# Reshaping a minibinder against a Cucumis major latex protein domain

The target was a Bet v I/major latex protein domain-containing protein from Cucumis, possibly one domain of a longer chain.

Target sequence: MPSVQKIMEPVELKIGREKYYHFLKDNVYHAPNIISTIQDVAIHEGDWDNCSHDSIKVWNYTIDGKAEVMKEQPTFDDENLQISFTVIEGDMLKKYRSMKISYHSVPKGPQQCVLYVTLEYEKYDPTTPDPYNYLQLIAKAIKDLENYLIHH

The binder was a 79-residue helical miniprotein.

Starting sequence: MSLAEQIEELMKGYLEDESVKEFLEKAEKLPEEDQQMLLQMIAHFVQIWKDDGEEEVDQESFAGLLNVFLQMVEEAEAQ

Computed backbone of the complex, before any changes:
């Protein structure tokens, strides 16, 4: 197997783990209105009226002042409230040979959890920096989502 | 120091479940990078419990943490 590297960020949330899960699974089309660094989320083939939660999504986002795009295949595990985005095309794959974003949650009392965000990636060469900028972007996006979900 | 010893050090007095033993047996066979990630999660939760002044581990959080550990072990084994 090729050498895959992983980095992880804990994100402490003042919402229950089901709220973030159901947003990403069922309401992700709202993301551009909620998350400051997301400009658009669209279905690769089709539209929001005739898609499934598993439909391939195309994200337009801003990182380090630059617009980027990511096409990803999501997976949702209802039993464990686990989410993964497997990146299949886009700017991340210009920098990394592979990239997978995973979300795992641990409950922390009523309406609280810790969300562990993991990036699993392969570098093209050893001098490629580890993707902490993407990890931080995602962690910030989750905090924007938290702020919205606390009020809704 | 082995994974089990590091976890025992971090969680002193919290390890009582057969699921923990199963987790440790599987986790110690993983690549070192995966083991370090799992230790990072444990250390983070131990710090949360210390910061909250808990004398005993919240059982729901502990069960949730173990479940995530087992998921991550299974994910790593599938690679």
């Amino acid at each position: 197997m090729p050498s895959v590297q992983k980095i992880m960020e804990p994100v402490e949330l003042k919402i229950g783990r089901e709220k973030y899960y159901h947003f990403l699974k069922d309401n992700v089309y709202h993301a551009p209105n909620i998350i400051s660094t997301i400009q658009d989320v669209a279905i690769h083939e089709g539209d929001w009226d005739n898609c499934s939660h598993d439909s391939i999504k195309v994200w337009n986002y801003t990182i380090d002042g630059k617009a980027e795009v990511m096409k990803e295949q999501p997976t949702f595990d209802d039993e464990n409230l686990q989410i993964s985005f497997t990146v299949i095309e886009g700017d991340m794959l210009k920098k990394y040979r592979s990239m997978k974003i995973s979300y795992h949650s641990v409950p922390k009392g009523p309406q609280q959890c810790v969300l562990y965000v993991t990036l699993e990636y392969e570098k093209y060469d050893p001098t490629t920096p580890d993707p902490y900028n993407y990890l931080q972007l995602i962690a910030k996006a989750i905090k924007d989502l938290e702020n919205y979900l606390i009020h809704h | 120091m082995s994974l089990a010893e590091q976890i025992e050090e971090l969680m002193k007095g919290y390890l009582e479940d057969e699921s923990v033993k199963e987790f440790l047996e599987k986790a110690e066979k993983l690549p070192e990078e995966d083991q370090q990630m799992l230790l990072q999660m444990i250390a983070h939760f131990v710090q949360i419990w210390k910061d909250d002044g808990e004398e005993e581990v919240d059982q729901e959080s502990f069960a949730g943490l173990l479940n995530v550990f087992l998921q991550m072990v299974e994910e790593a084994e599938a690679q």

The site lay mostly on the target's strands, where nonpolar Met8, Val106 and Val114 sat alongside Tyr116, His104, Lys6, Glu12 and Lys108. The binder met this surface with its third and fourth helices. All structures and binding outcomes here were computed, and none was measured. Each mutant was compared with the parent sequence, meaning the best design up to that point.

## Gln40Lys

We began in helix 3, where Gln40 rested against target Met8 and hydrogen-bonded to its backbone. With lysine there, the parent sequence was predicted to be much the better binder. Lys40 kept both interactions, although the distant hydrogen bond from binder Gln79 to target Glu120 disappeared. The local contacts did not explain so large a penalty.

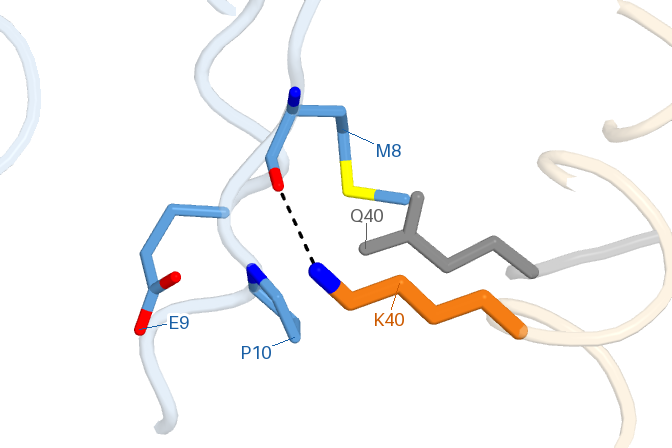
Gln40Lys near target Met8, Glu9 and Pro10, with the old side chain gray, the new one orange and target residues blue. The close-ups each come from a single predicted structure, whose polar contacts are dashed; a bond that most other predictions lack is treated as absent in the text.

## Met41Asn

Next door, Met41 lay against target Met8 and Tyr116. After its replacement with asparagine, predicted binding deteriorated. Asn41 still touched both, and its backbone hydrogen-bonded to Tyr116, but binder Glu33 lost its hold on target Gln5 and Lys6. A short polar amide probably suited this greasy patch less well than methionine.

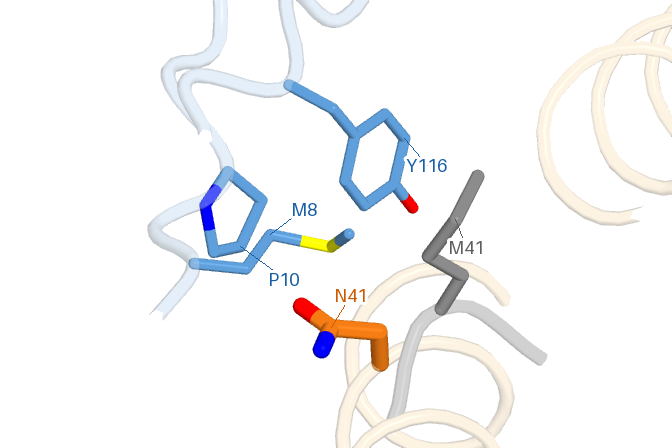
Met41Asn with target Met8, Pro10 and Tyr116.

## Phe45Leu

One turn along, the ring of Phe45 covered target Val106 and Val114. Following the change to leucine, the modelled complex was less stable. Leu45 reached only Val106, and binder Met72 slipped off target His104. Apparently, spanning both valines took a larger side chain.

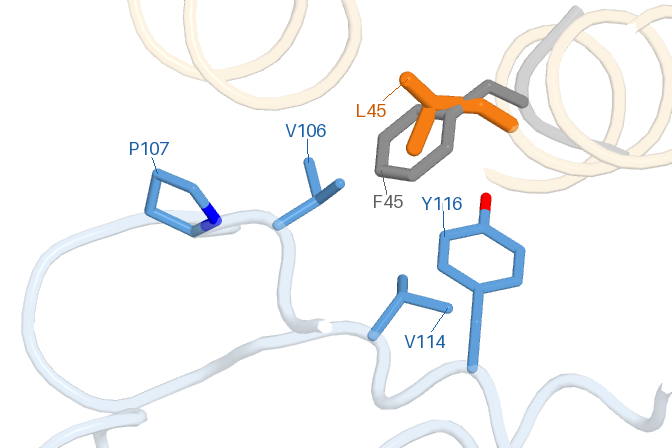
Phe45Leu with target Val106, Pro107, Val114 and Tyr116.

## Phe45Tyr/Gly64Glu/Val68Ile

Here Phe45, on the two valines, changed along with Gly64, which grazed target Val106 and Pro107, and Val68, which touched target His104 and Val106. In the calculations, the combination appeared to compromise binding severely. Tyr45 added a hydrogen bond to the backbone of target Pro107, and Glu64 formed a salt bridge with target Arg17. However, Ile68 lost His104, and binder Ser61 and Asn67 lost their hydrogen bonds. Extra bulk may have displaced helix 4, though no single replacement could be blamed.

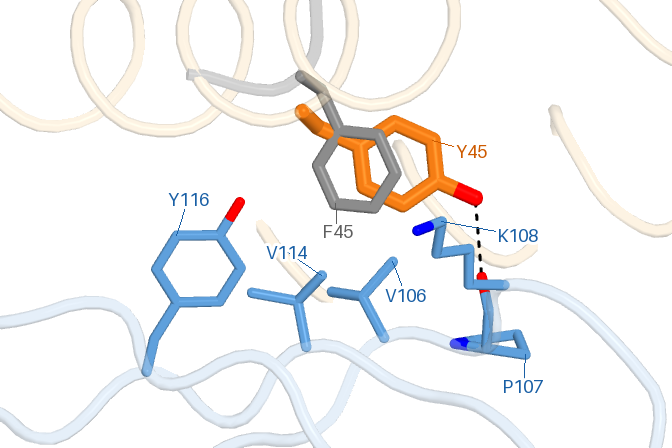
Phe45Tyr with target Val106, Pro107, Lys108, Val114 and Tyr116.

## Met72Val

In helix 4, Met72 leaned on target His104. Against the valine mutant, the parent sequence was expected to bind far better. No reliable bound arrangement emerged. Valine is short, branched near the backbone and a poor helix former, so it may have cost both reach and helix stability.

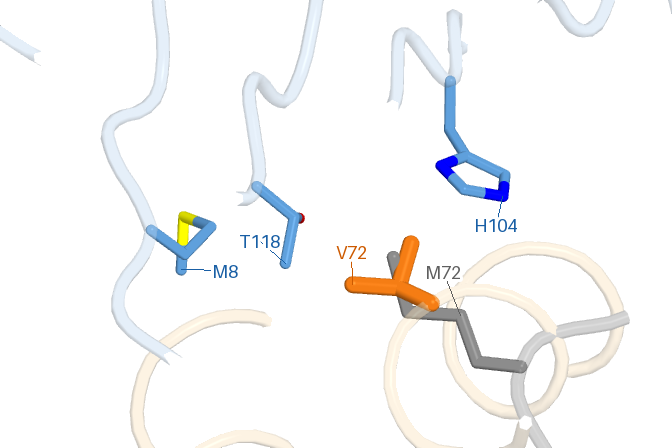
Met72Val with target Met8, His104 and Thr118.

## Phe45Tyr/Ile48Arg/Met72Thr

This mutant altered Phe45 on the target's valines, Ile48 against target Glu12 and Lys108, and Met72 on target His104. Computed binding deteriorated sharply, and the binder could not be placed with confidence. Threonine shares valine's shape and may have repeated its problem, but the other replacements could also have contributed.

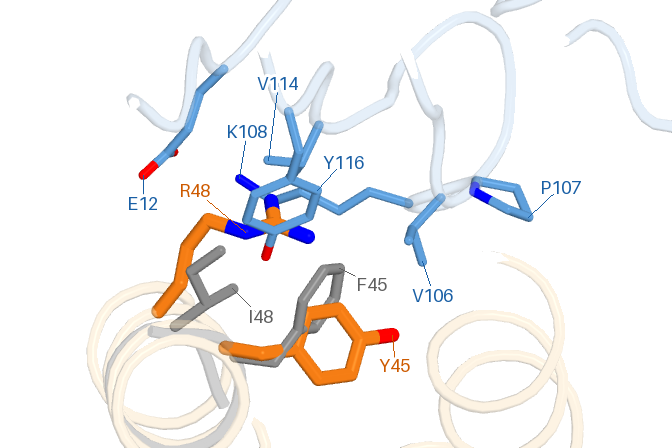
Ile48Arg and Phe45Tyr, laid onto the parent's pose, with target Glu12, Val106, Pro107, Lys108, Val114 and Tyr116.

## Glu33Met/Asp52Asn/Val68Leu

Glu33 touched target Gln5 and hydrogen-bonded to the backbone of Lys6. Binder Asp52 brushed target Lys108, while Val68 sat on target His104 and Val106. Following these replacements, the predicted complex was much less stable. Met33 lay along target Val4, Gln5 and Lys6 without the hydrogen bond, Asn52 made no lasting contact, and Leu68 lost His104, as isoleucine had. Any of these losses might have mattered.

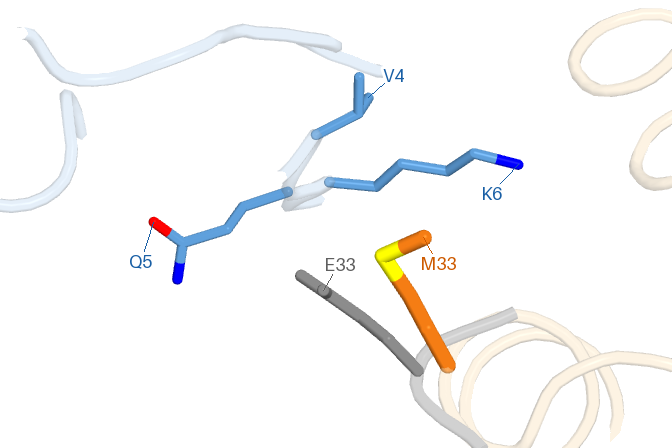
Glu33Met with target Val4, Gln5 and Lys6.

## Ile48Pro

Ile48 nestled against target Glu12 and Lys108, whose side-chain carbons can offer a nonpolar surface. Proline appeared to compromise binding in the model. Pro48 only skimmed Lys108. Its short reach, and its lack of a backbone NH to continue the helix, probably both counted against it.

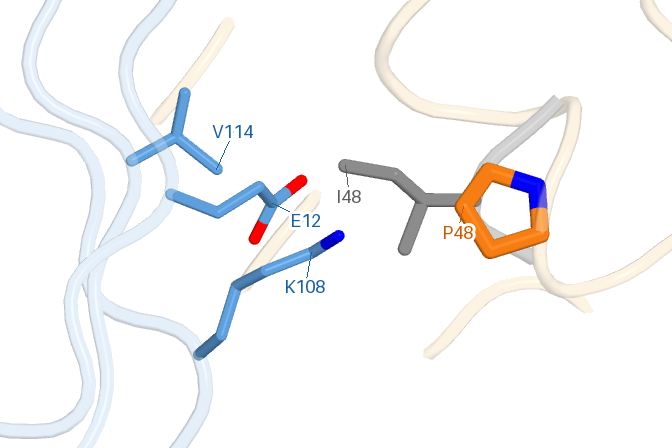
Ile48Pro with target Glu12, Lys108 and Val114.

## Gln71Asp

Gln71 rested on target Asn80 and His104. With aspartate in its place, the parent sequence was predicted to be by far the stronger binder. The mutant found no dependable pose. Aspartate is shorter, charged and unable to donate a side-chain hydrogen bond, so it plausibly fitted this polar edge less well than a neutral amide.

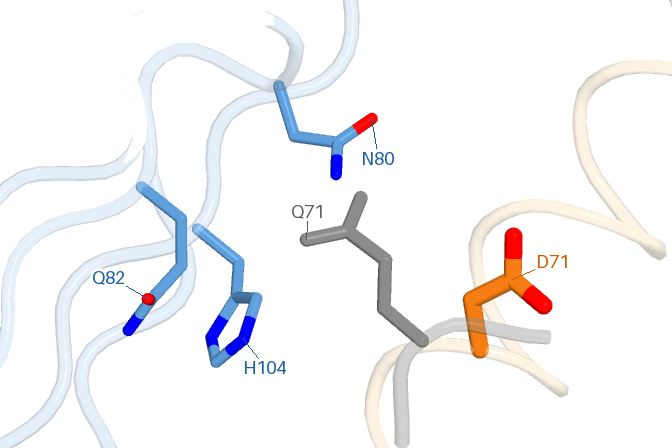
Gln71Asp with target Asn80, Gln82 and His104.

## Met41Leu/Ile48Val/Gln71Lys

These replacements involved Met41 on target Met8 and Tyr116, Ile48 on target Glu12 and Lys108, and Gln71 on target Asn80 and His104. Predicted binding fell steeply, again with no trustworthy pose. Two changes looked conservative, and the third put another charge at position 71, but their effects could not be separated.

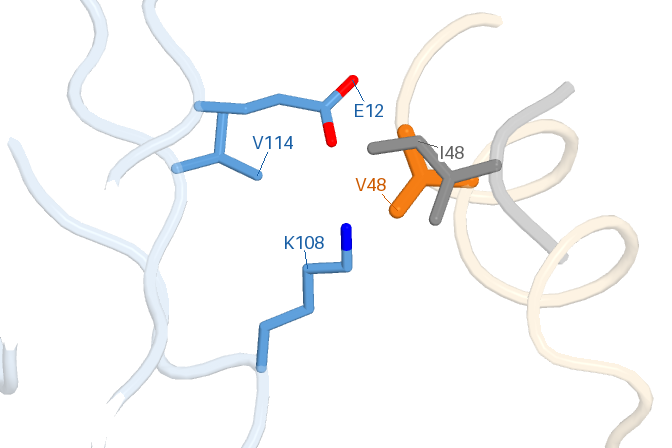
Ile48Val with target Glu12, Lys108 and Val114.

## Trp49Tyr/Gly64Ser/Phe69Leu

Neither Trp49 nor Phe69 touched the target consistently, and Gly64 only grazed target Val106 and Pro107. Following the three replacements, the modelled complex was more stable, and this mutant became the parent sequence. Tyr49 settled against target Lys108 and Ser64 against Pro107, while Leu69 stayed out of contact. Binder Gln71 gained a hydrogen bond to target Asn80 as Ser61 and Asn67 lost theirs. Closer packing around the target's Pro107 and Lys108 may have helped, though the credit belonged to the set.

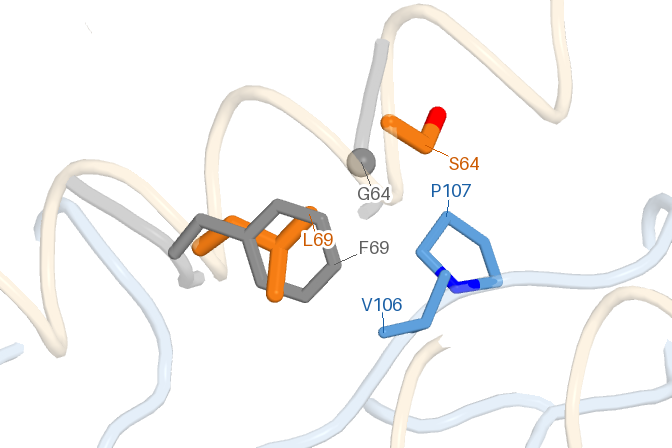
Gly64Ser and Phe69Leu with target Val106 and Pro107.

## Glu33His/Val68Phe/Gln79Leu

In the new parent, Glu33 only brushed target Val4 and Gln5. Val68 still sat on target His104 and Val106, and Gln79 hydrogen-bonded to target Glu120. The replacements appeared to weaken computed binding. His33 and Leu79 made no persistent contacts, and Phe68 exchanged Val106 for target Met8 and Tyr116. The binder also lost its Asp34 salt bridge to target Lys6 and its His44 hydrogen bond to Tyr116. The new contacts, including a salt bridge from binder Glu54 to target Lys108, seemingly did not compensate.

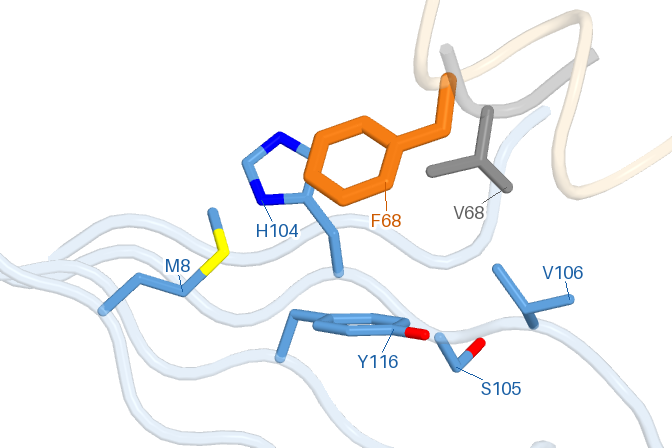
Val68Phe with target Met8, His104, Ser105, Val106 and Tyr116.

## His44Val/Phe45Tyr/Met72Lys

His44 touched target Pro10 and hydrogen-bonded to Glu12 and Tyr116. It changed together with Phe45, on the target's valines, and Met72, on target His104. The parent sequence was expected to outperform this mutant by a wide margin. The binder adopted a different pose, with Val44 on target Met8, His104 and Tyr116, Tyr45 on Lys6 and Met8, and Lys72 barely reaching Glu9 and Pro10. Losing the histidine's bonds and the methionine's packing together may have unseated it.

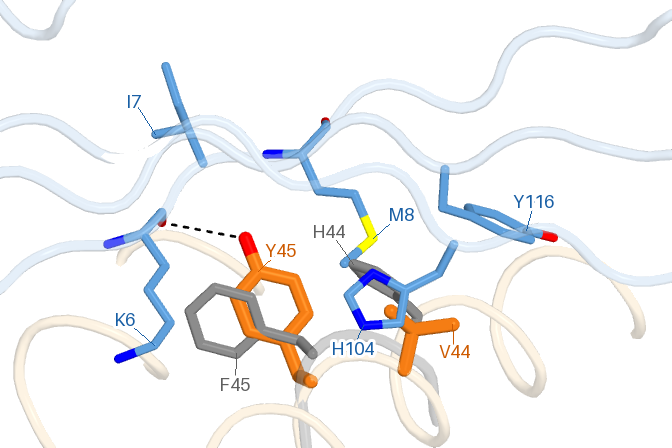
His44Val and Phe45Tyr, with the old binder laid onto the new pose, near target Lys6, Ile7, Met8, His104 and Tyr116.

## Glu33Gln

Glu33, in light contact with target Val4 and Gln5, was exchanged for its amide. Predicted binding improved, and Gln33 was carried forward. It hydrogen-bonded to the backbone of target Val4 and Lys6 and lay against Gln5 and Lys6, although binder Gln71 lost its bond to target Asn80. Glutamine can both donate and accept hydrogen bonds, which probably suited this exposed stretch of backbone.

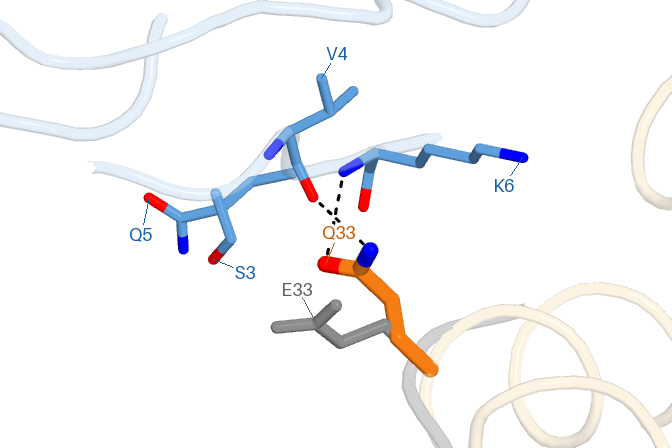
Glu33Gln with target Ser3, Val4, Gln5 and Lys6.

## Gln33Asp/Met37Glu/Phe45Tyr

This mutant replaced the backbone-binding Gln33, along with Met37 on target Lys6 and Met8, and Phe45 on the target's valines. The complex was predicted to be about equally stable, and the parent sequence was retained. Asp33 lost the backbone bonds, but Glu37 formed a salt bridge with target Lys6 and a hydrogen bond to Thr118, while Tyr45 bonded to the Pro107 backbone. Gains and losses may have cancelled.

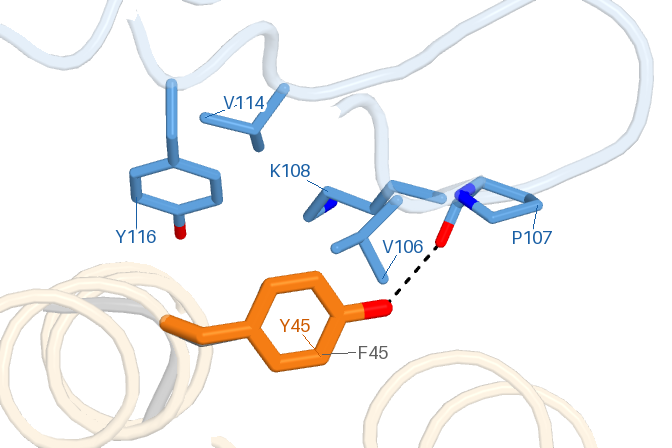
Phe45Tyr with target Val106, Pro107, Lys108, Val114 and Tyr116.

## Tyr14Phe/Leu15Glu/Phe45Tyr

Tyr14 and Leu15 lay in a binder loop with no regular target contact, while Phe45 covered the target's valines. The replacements appeared neutral for modelled binding, so none was kept. The loop residues remained off the interface, and Tyr45 held both valines and again bonded to the backbone of target Pro107. Tyrosine thus seemed tolerated, suggesting that its companions caused the earlier penalties.

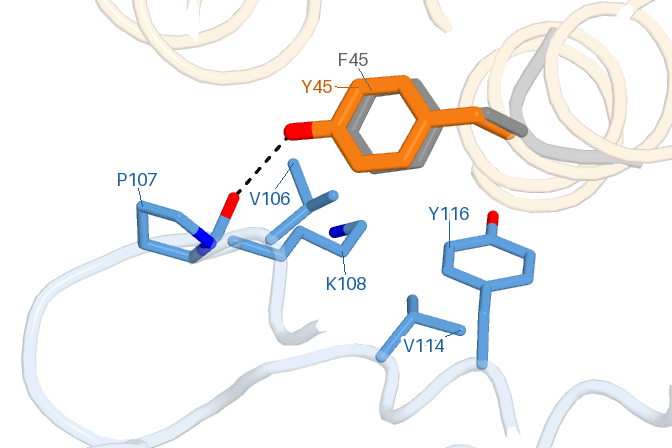
Phe45Tyr beside target Val106, Pro107, Lys108, Val114 and Tyr116.

## Gly13Pro/Leu15Glu/Tyr49Phe

Gly13 and Leu15 made no sustained contact with the target, and Tyr49 lay on target Lys108. This mutant was predicted to outperform the parent sequence and took its place. Phe49 kept the Lys108 contact, Pro13 and Glu15 stayed off the interface, and binder Gln71 now hydrogen-bonded to target Asn80 and Gln82. Proline may have stiffened the loop, but the contacts did not reveal which replacement helped.

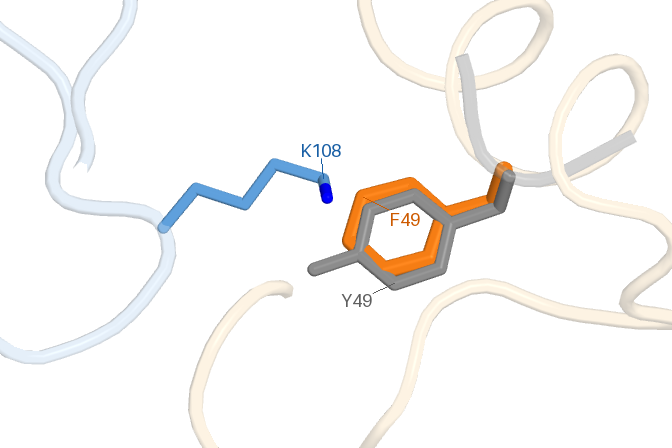
Tyr49Phe with target Lys108.

## What the predictions favored

That mutant was the best overall, with a confidently modelled interface and far better predicted binding than the start. It carried Gly13Pro/Leu15Glu/Glu33Gln/Trp49Phe/Gly64Ser/Phe69Leu.

Final sequence: MSLAEQIEELMKPYEEDESVKEFLEKAEKLPEQDQQMLLQMIAHFVQIFKDDGEEEVDQESFASLLNVLLQMVEEAEAQ

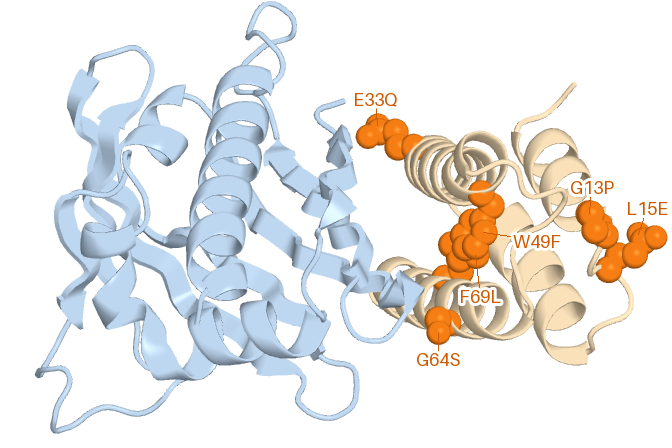
The whole final complex, with the target pale blue, the binder pale orange and side chains that differ from the start as orange spheres.

On binder helix 3, the predictions favored a nonpolar center: Met41 on target Met8 and Tyr116, an aromatic ring at 45 across target Val106 and Val114, and Ile48 and an aromatic residue at 49 against target Lys108. Polar groups completed the fit, with Gln33 on the target's backbone, His44 bonding to target Glu12 and Tyr116, and Asp34 and Asp52 pairing with target Lys6 and Lys108. Of the retained replacements, only Glu33Gln was shown to help on its own.

On helix 4, they favored small Ser64 by target Pro107, compact Val68 on target His104 and Val106, neutral Gln71 by target Asn80 and Gln82, and long Met72 on His104.

The clearest things to avoid were lysine at 40, asparagine at 41, leucine at 45, proline at 48, aspartate at 71 and valine at 72. Larger residues at 68 and the loss of His44 were also suspect, though tested only in combinations. An added hydrogen bond or salt bridge did not by itself ensure better predicted binding.